# Antibody Fv designs against an SCP domain-containing protein from Actinomycetota

Target sequence: MYCGVNVLRGAFRLASVRGNGPLNRSSLLKVNAVRRCGFSHTPCGMSFMATFRRAGYLPARALGENLAWGQAELGSPLQTLAAWLESPPHRANLLSGRWRDLGIAVQQGRIFGHDDVSLWVMEFGRR

Starting design, with each chain numbered sequentially: VH: DVQLQESGPGLVKPSQSLSLTCSVTGYSITSAAVWNWIRQFPGNKLEWMGYIDGDGDTFYNPSLKNRVSITRDTSKNQFFLKLNSVTAEDTARYYCTRNYSHSSYWGQGTLVTVSA VL: DIVMTQSQKFMSTSVGDRVSITCKASQNIGEYLAWYQQKPGQSPKLLIYSASNRYTGVPDRFTGSGSGTDFTLTINNMKSEDLADYFCQQPFSDTRTFGAGTKLELK

Folding the sequences together gives this model.
Amino acid sequence: MYCGVNVLRGAFRLASVRGNGPLNRSSLLKVNAVRRCGFSHTPCGMSFMATFRRAGYLPARALGENLAWGQAELGSPLQTLAAWLESPPHRANLLSGRWRDLGIAVQQGRIFGHDDVSLWVMEFGRR
Amino acid sequence: DVQLQESGPGLVKPSQSLSLTCSVTGYSITSAAVWNWIRQFPGNKLEWMGYIDGDGDTFYNPSLKNRVSITRDTSKNQFFLKLNSVTAEDTARYYCTRNYSHSSYWGQGTLVTVSA
Amino acid sequence: DIVMTQSQKFMSTSVGDRVSITCKASQNIGEYLAWYQQKPGQSPKLLIYSASNRYTGVPDRFTGSGSGTDFTLTINNMKSEDLADYFCQQPFSDTRTFGAGTKLELK
């Protein structure tokens, strides 16, 4: 997933994004909340920024987030990236020049009542 | 159905502390959600005061820093507001609320008047 | 704090009209904006979440639009039961903030 994002951004002449410890922690907090409370950017009633604050990423100049889930191969890194590219708001996040930092988390298993699900959180930021 | 009910004294003297209880039925306050206190002043302005979540983590409005605390009693399924050093400017209708993903439940609110 | 500005404190309208209530955020909040309706003697009730999604049971004459800093609540075919105070609120940051409200009145 991580390398694929930067290959894609390079093809569009965009700066690479760096893996970021706090954003990875924020993505993990978010994916766990999404699994527990449902598919939402504000799961369990939290603010959008709550996981970024708890993970120590804030303050930030800009924040973004892509969520997805899929069964079997549809949840693979390549298929998830392809699906985001076909979705205008998710594509805009992937190809934005606003970001410098990237966080990624995935959960696999029985999720939302379905077997063999991959649930992805990708978070973008600039401090 | 989730129901929230505010209770507490309706009259508080200046410089004392305001204490309110939110009694929750139909949902455990330790389950995933955000439990807020929000007040509405004369003239209808709304102010979010703070929350306690299902894990017991709290966050307070910085404008109320050092005056507000939110606690809970999980055995009674209740959460509490304490506001210290009140003045007449704290006269408002106080609501407890629950936020969950795409829903927002409000109590009926309780009027608290701060007067000598 | 993120300041939410509702520049119109009062709006005069008639039954059947199309009414637009505006809200401006002091910074980009994406689409993380809610609209609440409050009738006299009642608690606020959620109308719109995430800028444009109607909450359960909300009539389709209510529509939300906008993103970033500029947001609009539109009531098509205004009805007498829609006379209320309307508040915008952002759940983008942990410190949630509300607009000052817009009161709909009959002409």

All structures and effects on binding described here were predicted computationally, and none was measured in a laboratory.

## Design 1: heavy-chain Val34 to Leu

Changing heavy-chain Val34, in CDR-H1, to Leu made the design rank worse. Both side chains rested against target Gly45, but with Leu present, heavy-chain Tyr100 lost its hydrogen bond to the backbone of target Cys37 and its packing against target Cys44. The extra carbon may have crowded a close fit and disturbed CDR-H3. The starting design remained the best so far.

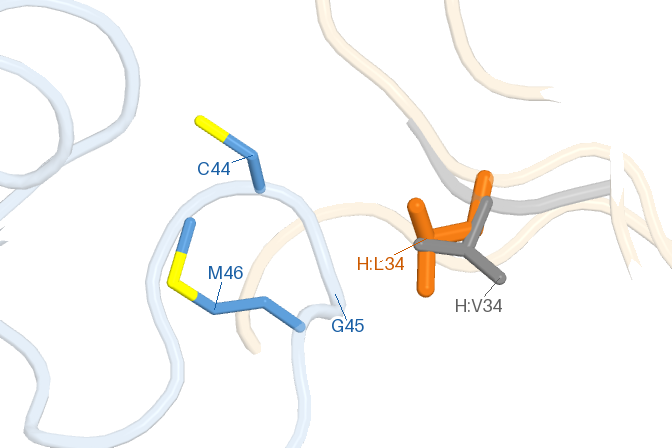
Heavy-chain Val34 (old side chain, gray) to Leu (new side chain, orange), with target Cys44, Gly45 and Met46 in blue. Each close-up shows one of several predicted models, with close polar atoms joined by dashes; some don't hold up in repeat predictions, and the text doesn't count them.

## Design 2: heavy-chain Tyr100 to Asp and light-chain Phe92 to Tyr

Heavy-chain Tyr100 in CDR-H3 became Asp, light-chain Phe92 in CDR-L3 became Tyr, and predicted affinity rose. Tyr100 had hydrogen-bonded to the backbone of target Cys37 and lain against Cys37 and Cys44, whereas the smaller Asp only grazed target Cys44 and Gly45. Light-chain Tyr92 behaved like Phe, packing against target Phe48 and Met49 and forming backbone-to-backbone hydrogen bonds with them.

These contacts did not explain the gain, and this comparison could not assign it to either substitution. Both were carried forward.

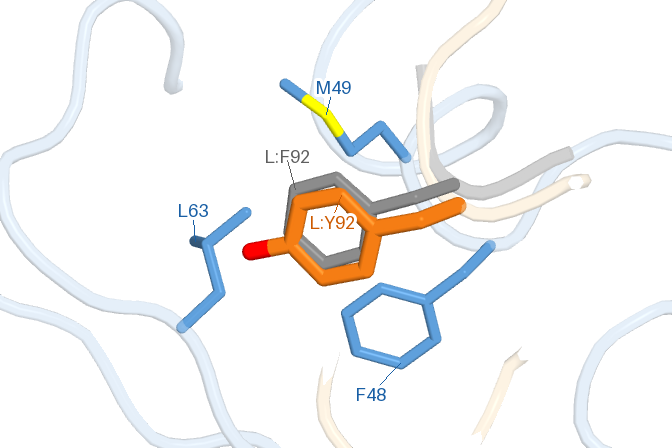
Light-chain Phe92 to Tyr, shown with target Phe48, Met49 and Leu63.

## Design 3: light-chain Asn28 to Gln

With Gln in place of light-chain Asn28, in CDR-L1, the ranking was essentially unchanged. Neither residue made a consistent contact with the target, so lengthening the amide side chain probably had little to act on. The substitution was not kept.

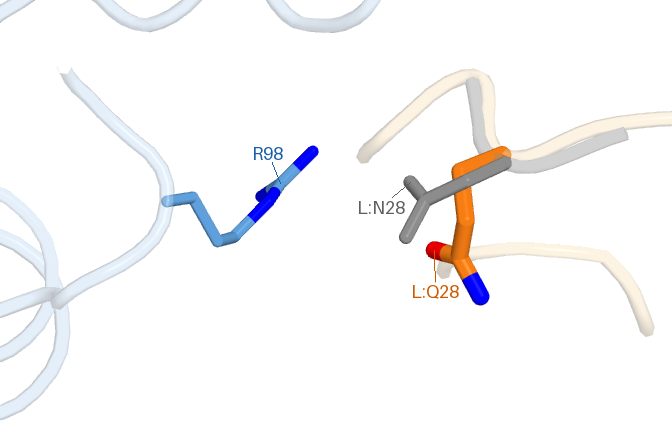
Light-chain Asn28 to Gln, shown with target Arg98.

## Design 4: heavy-chain Phe59 to Leu

Replacing heavy-chain Phe59, in CDR-H2, with Leu left predicted affinity about level. The ring had lain against target Arg53, a favorable arrangement for an aromatic group and a cation, while Leu hardly reached it. The hydrogen bond from heavy-chain Tyr51 to target Arg53 also disappeared, as did a salt bridge between heavy-chain Asp53 and target Arg54. Why these losses cost so little was unclear. Phe59 stayed.

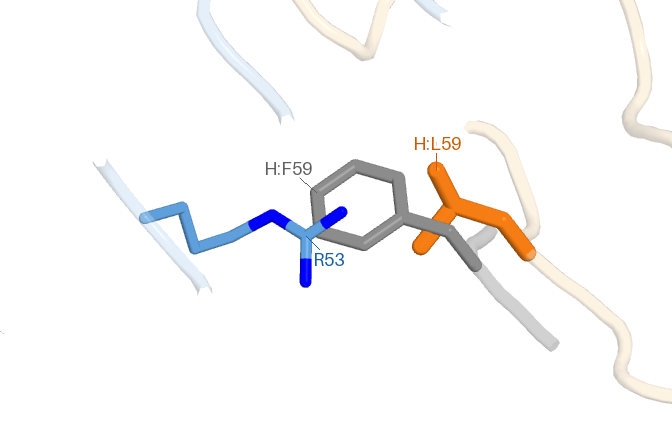
Heavy-chain Phe59 to Leu, beside target Arg53.

## Design 5: heavy-chain Ser101 to Lys

Heavy-chain Ser101 to Lys, in CDR-H3, ranked about the same as the best design so far. Ser had hydrogen-bonded to the backbone of target Cys37 and Cys44. The longer Lys gave up those bonds and lay along target Gly38 and Ser40, and the new contact may have offset the loss. Ser was retained.

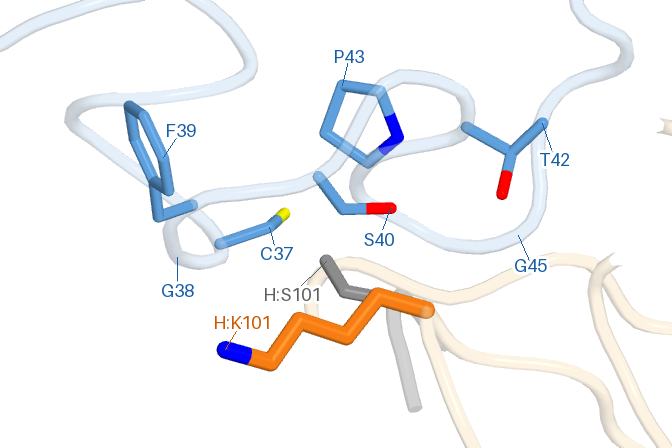
Heavy-chain Ser101 to Lys, among target residues including Cys37, Gly38 and Ser40.

## Design 6: light-chain Tyr92 to Ile

Predicted affinity fell sharply when light-chain Tyr92 became Ile. The backbone hydrogen bonds with target Phe48 and Met49 survived, along with packing against Phe48, but the side chain no longer packed against Met49. A short, branched residue apparently could not cover this hydrophobic pair as a flat ring did. The substitution was discarded.

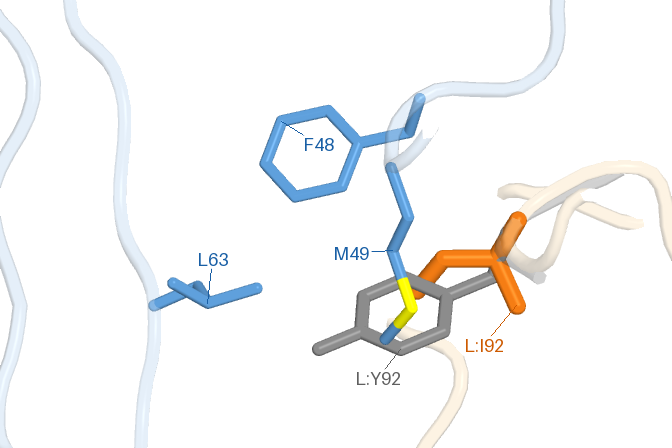
Light-chain Tyr92 to Ile, with target Phe48, Met49 and Leu63.

## Design 7: light-chain Asp94 to Tyr

The design with Tyr at light-chain Asp94, in CDR-L3, ranked far worse. Asp had formed a hydrogen bond to target Ser47, contacts with target Ala50 and Arg53, and a salt bridge with that arginine. The variant could not be placed reliably on the target, so its contacts were unknown. Losing the negative charge and adding a bulky ring were both plausible causes. Asp94 remained.

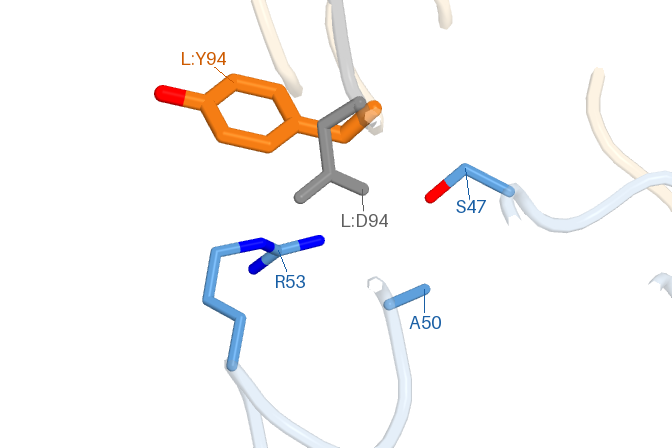
Light-chain Asp94 to Tyr, overlaid on the earlier design's pose, with target Ser47, Ala50 and Arg53.

## Design 8: light-chain Tyr92 to Trp

Substituting Trp for light-chain Tyr92 lowered predicted affinity, though less than Ile had. Trp kept both the packing and the backbone hydrogen bonds with target Phe48 and Met49, so no lost contact accounted for the drop. The larger double ring may simply have fitted less comfortably. Tyr92 was kept.

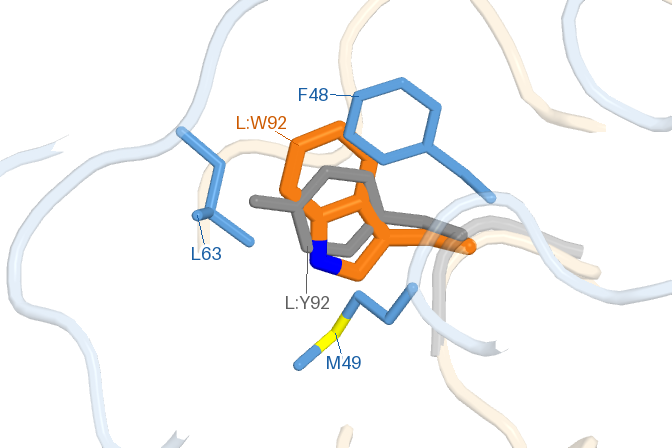
Light-chain Tyr92 to Trp, next to target Phe48, Met49 and Leu63.

## Design 9: light-chain Asp94 to Glu

When light-chain Asp94 became Glu, the design ranked better. Glu preserved the hydrogen bond to target Ser47, the packing against target Ala50 and Arg53, and the salt bridge with Arg53. With the same partners involved, the extra methylene may have let the carboxylate reach them with less strain. Together with the Tyr result, this suggested a preference for an acid here. This became the best design so far.

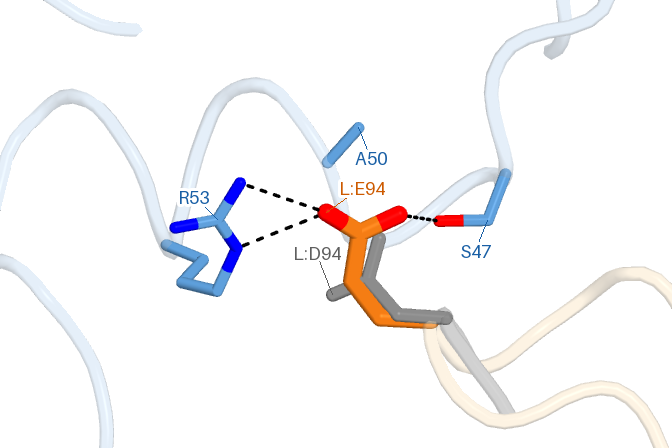
Light-chain Asp94 to Glu, with target Ser47, Ala50 and Arg53.

## Design 10: light-chain Gly30 to Lys

Light-chain Gly30 to Lys, in CDR-L1, made no appreciable difference to predicted affinity. Gly had had no stable contact with the target. Lys reached target Phe48 and hydrogen-bonded to the backbone of target Leu63, but also brought its positive charge close to target Arg98. Repulsion may have cancelled the benefit of the new contacts, and Gly30 was left in place.

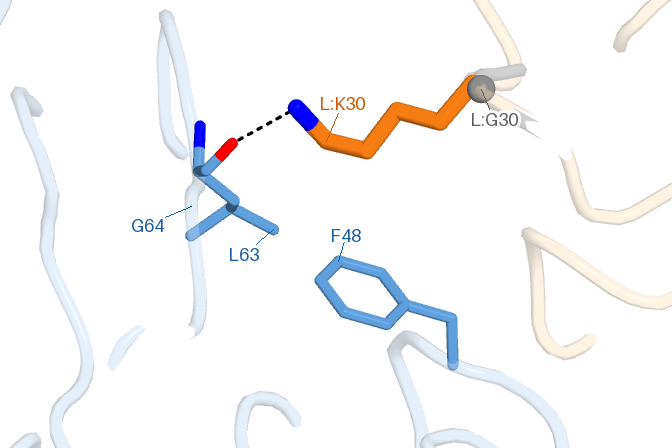
Light-chain Gly30 to Lys, with target Phe48, Leu63 and Gly64.

## Design 11: light-chain Pro91 to Tyr

Exchanging light-chain Pro91, in CDR-L3, for Tyr raised predicted affinity. Pro had contributed a backbone-to-backbone hydrogen bond with target Phe48. Tyr kept it and added packing against target Thr42, while elsewhere heavy-chain Asp57 gained a salt bridge with target Arg53. The ring probably filled space that Pro could not reach, and the new salt bridge may have helped too. Tyr91 joined the best design so far.

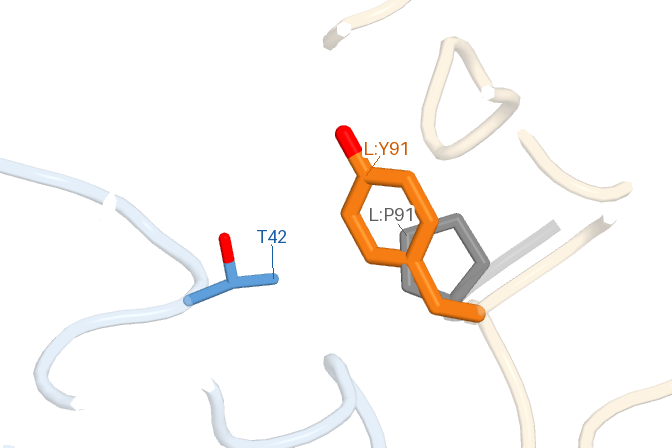
Light-chain Pro91 to Tyr, beside target Thr42.

## Design 12: heavy-chain Ser101 to Asp

The ranking held roughly steady with heavy-chain Ser101 changed to Asp. The hydrogen bonds to the backbone of target Cys37 and Cys44 gave way to one with target Ser40. Since Ser, Lys and Asp fared similarly, the position seemed to accept polar residues of either charge or none. Asp was not adopted.

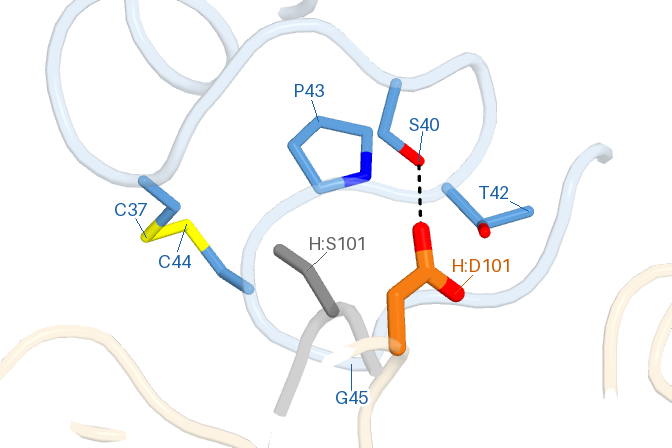
Heavy-chain Ser101 to Asp, with target residues including Cys37, Ser40 and Cys44.

## Design 13: light-chain Tyr92 to Phe

Returning light-chain Tyr92 to Phe left predicted affinity about where it was. Packing and backbone hydrogen bonds with target Phe48 and Met49 were the same, so the six-membered ring appeared to matter more than the hydroxyl. This also pointed to heavy-chain Asp100 as the likelier source of the gain in Design 2, although other positions had changed since then. Tyr92 stayed.

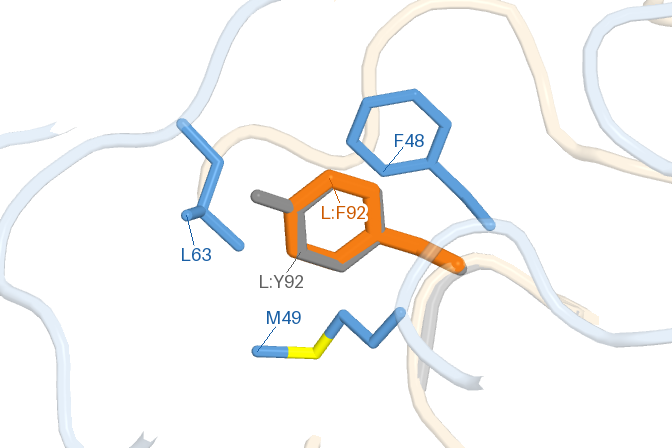
Light-chain Tyr92 to Phe, with target Phe48, Met49 and Leu63.

## Design 14: heavy-chain Asn99 to Val

A Val replacing heavy-chain Asn99, in CDR-H3, produced no clear change in rank. Both residues only brushed target Cys44 and Gly45, probably too lightly for the switch from polar to hydrophobic to matter. Asn99 was retained.

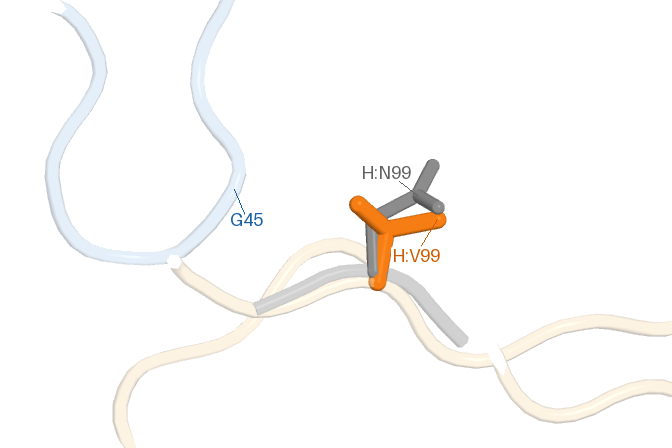
Heavy-chain Asn99 to Val, near target Gly45.

## Design 15: heavy-chain Asp57 to Asn and light-chain Tyr32 to Lys

Heavy-chain Asp57 to Asn in CDR-H2, combined with light-chain Tyr32 to Lys in CDR-L1, ranked worse. The neutral Asn lost the salt bridge with target Arg53 and made only marginal contact with target Arg54. Tyr32 had rested against target His41, Thr42 and Phe48, and Lys kept His41 and Phe48 but lost Thr42. Either loss could have caused the decline, and neither substitution was kept.

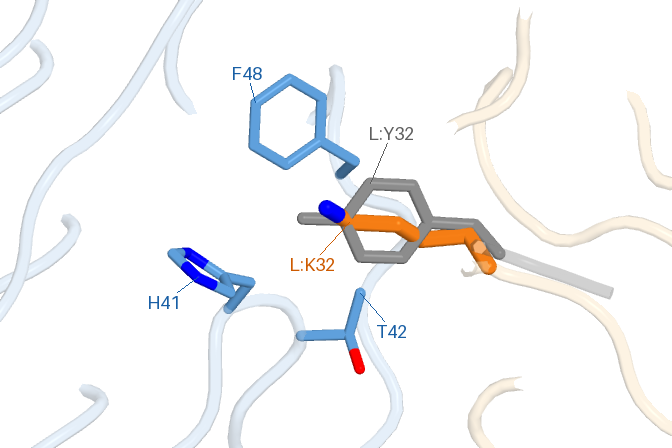
Light-chain Tyr32 to Lys, with target His41, Thr42 and Phe48.

## Design 16: heavy-chain Ala33 to Thr and Val34 to Asp

Predicted affinity fell when heavy-chain Ala33 became Thr and heavy-chain Val34 became Asp, both in CDR-H1. Thr gained a hydrogen bond to the backbone of target Cys44, which Ala had only skimmed. Asp lost the packing of Val against target Gly45 and sat loosely by target Cys44, Gly45 and Met46. A charge at a snug nonpolar contact may have outweighed the new bond, but the two effects were not separated. Both substitutions were dropped.

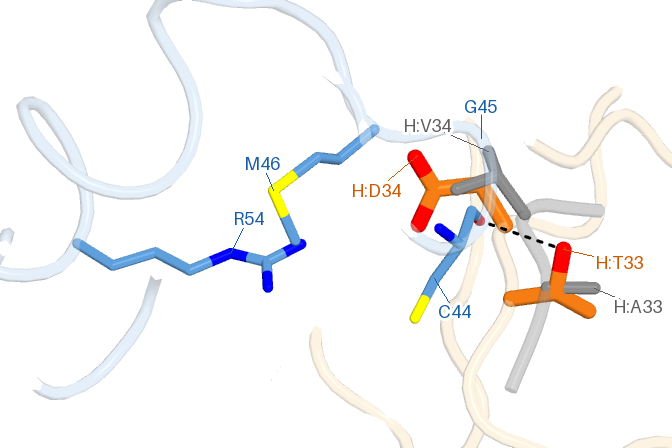
Heavy-chain Ala33 to Thr and Val34 to Asp, with target Cys44, Gly45, Met46 and Arg54.

## The best design overall

Design 11 was the best overall, ranking far better than the start with a confidently predicted interface. It carried heavy-chain Tyr100 to Asp and light-chain Pro91 to Tyr, Phe92 to Tyr and Asp94 to Glu.

Final sequence: VH: DVQLQESGPGLVKPSQSLSLTCSVTGYSITSAAVWNWIRQFPGNKLEWMGYIDGDGDTFYNPSLKNRVSITRDTSKNQFFLKLNSVTAEDTARYYCTRNDSHSSYWGQGTLVTVSA VL: DIVMTQSQKFMSTSVGDRVSITCKASQNIGEYLAWYQQKPGQSPKLLIYSASNRYTGVPDRFTGSGSGTDFTLTINNMKSEDLADYFCQQYYSETRTFGAGTKLELK

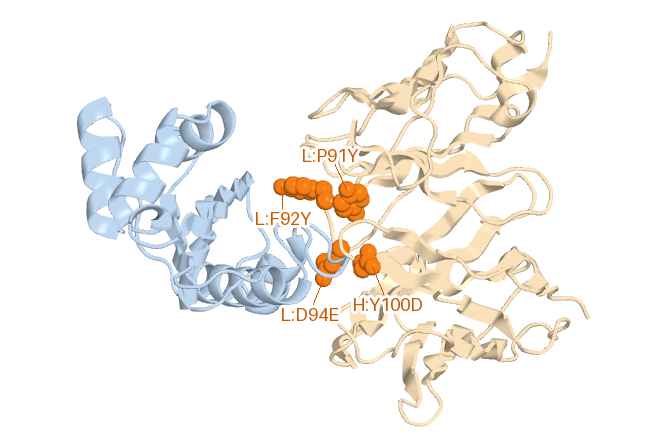
The final complex, with the target in pale blue, the binder in pale orange and side chains that differ from the start as orange spheres.

## What the predictions favored for this target

The modelled interface centered on the target's loop from His41 to Phe48 and the helix after it. The predictions favored rings on the light chain: Tyr91 against target Thr42, and Tyr or Phe at 92 against target Phe48 and Met49, with backbone hydrogen bonds from both positions. Light-chain Tyr32 also covered this loop, and light-chain Arg96 bonded to the backbone of target Gly45.

Facing target Arg53 they favored an acid at light-chain 94, with Glu ahead of Asp. Heavy-chain Asp57 and Asp53 added salt bridges to target Arg53 and Arg54, respectively. Near target Cys44 and Gly45, small side chains fared well: Val at heavy-chain 34 and, less certainly, Asp at heavy-chain 100. Heavy-chain 59, 99 and 101 and light-chain 28 and 30 tolerated the changes tried, without gain.

The predictions argued against Ile or Trp at light-chain 92, Tyr at light-chain 94 and Leu at heavy-chain 34. They also disfavored heavy-chain Asn57 with light-chain Lys32, and heavy-chain Thr33 with Asp34, though these were tried only as pairs.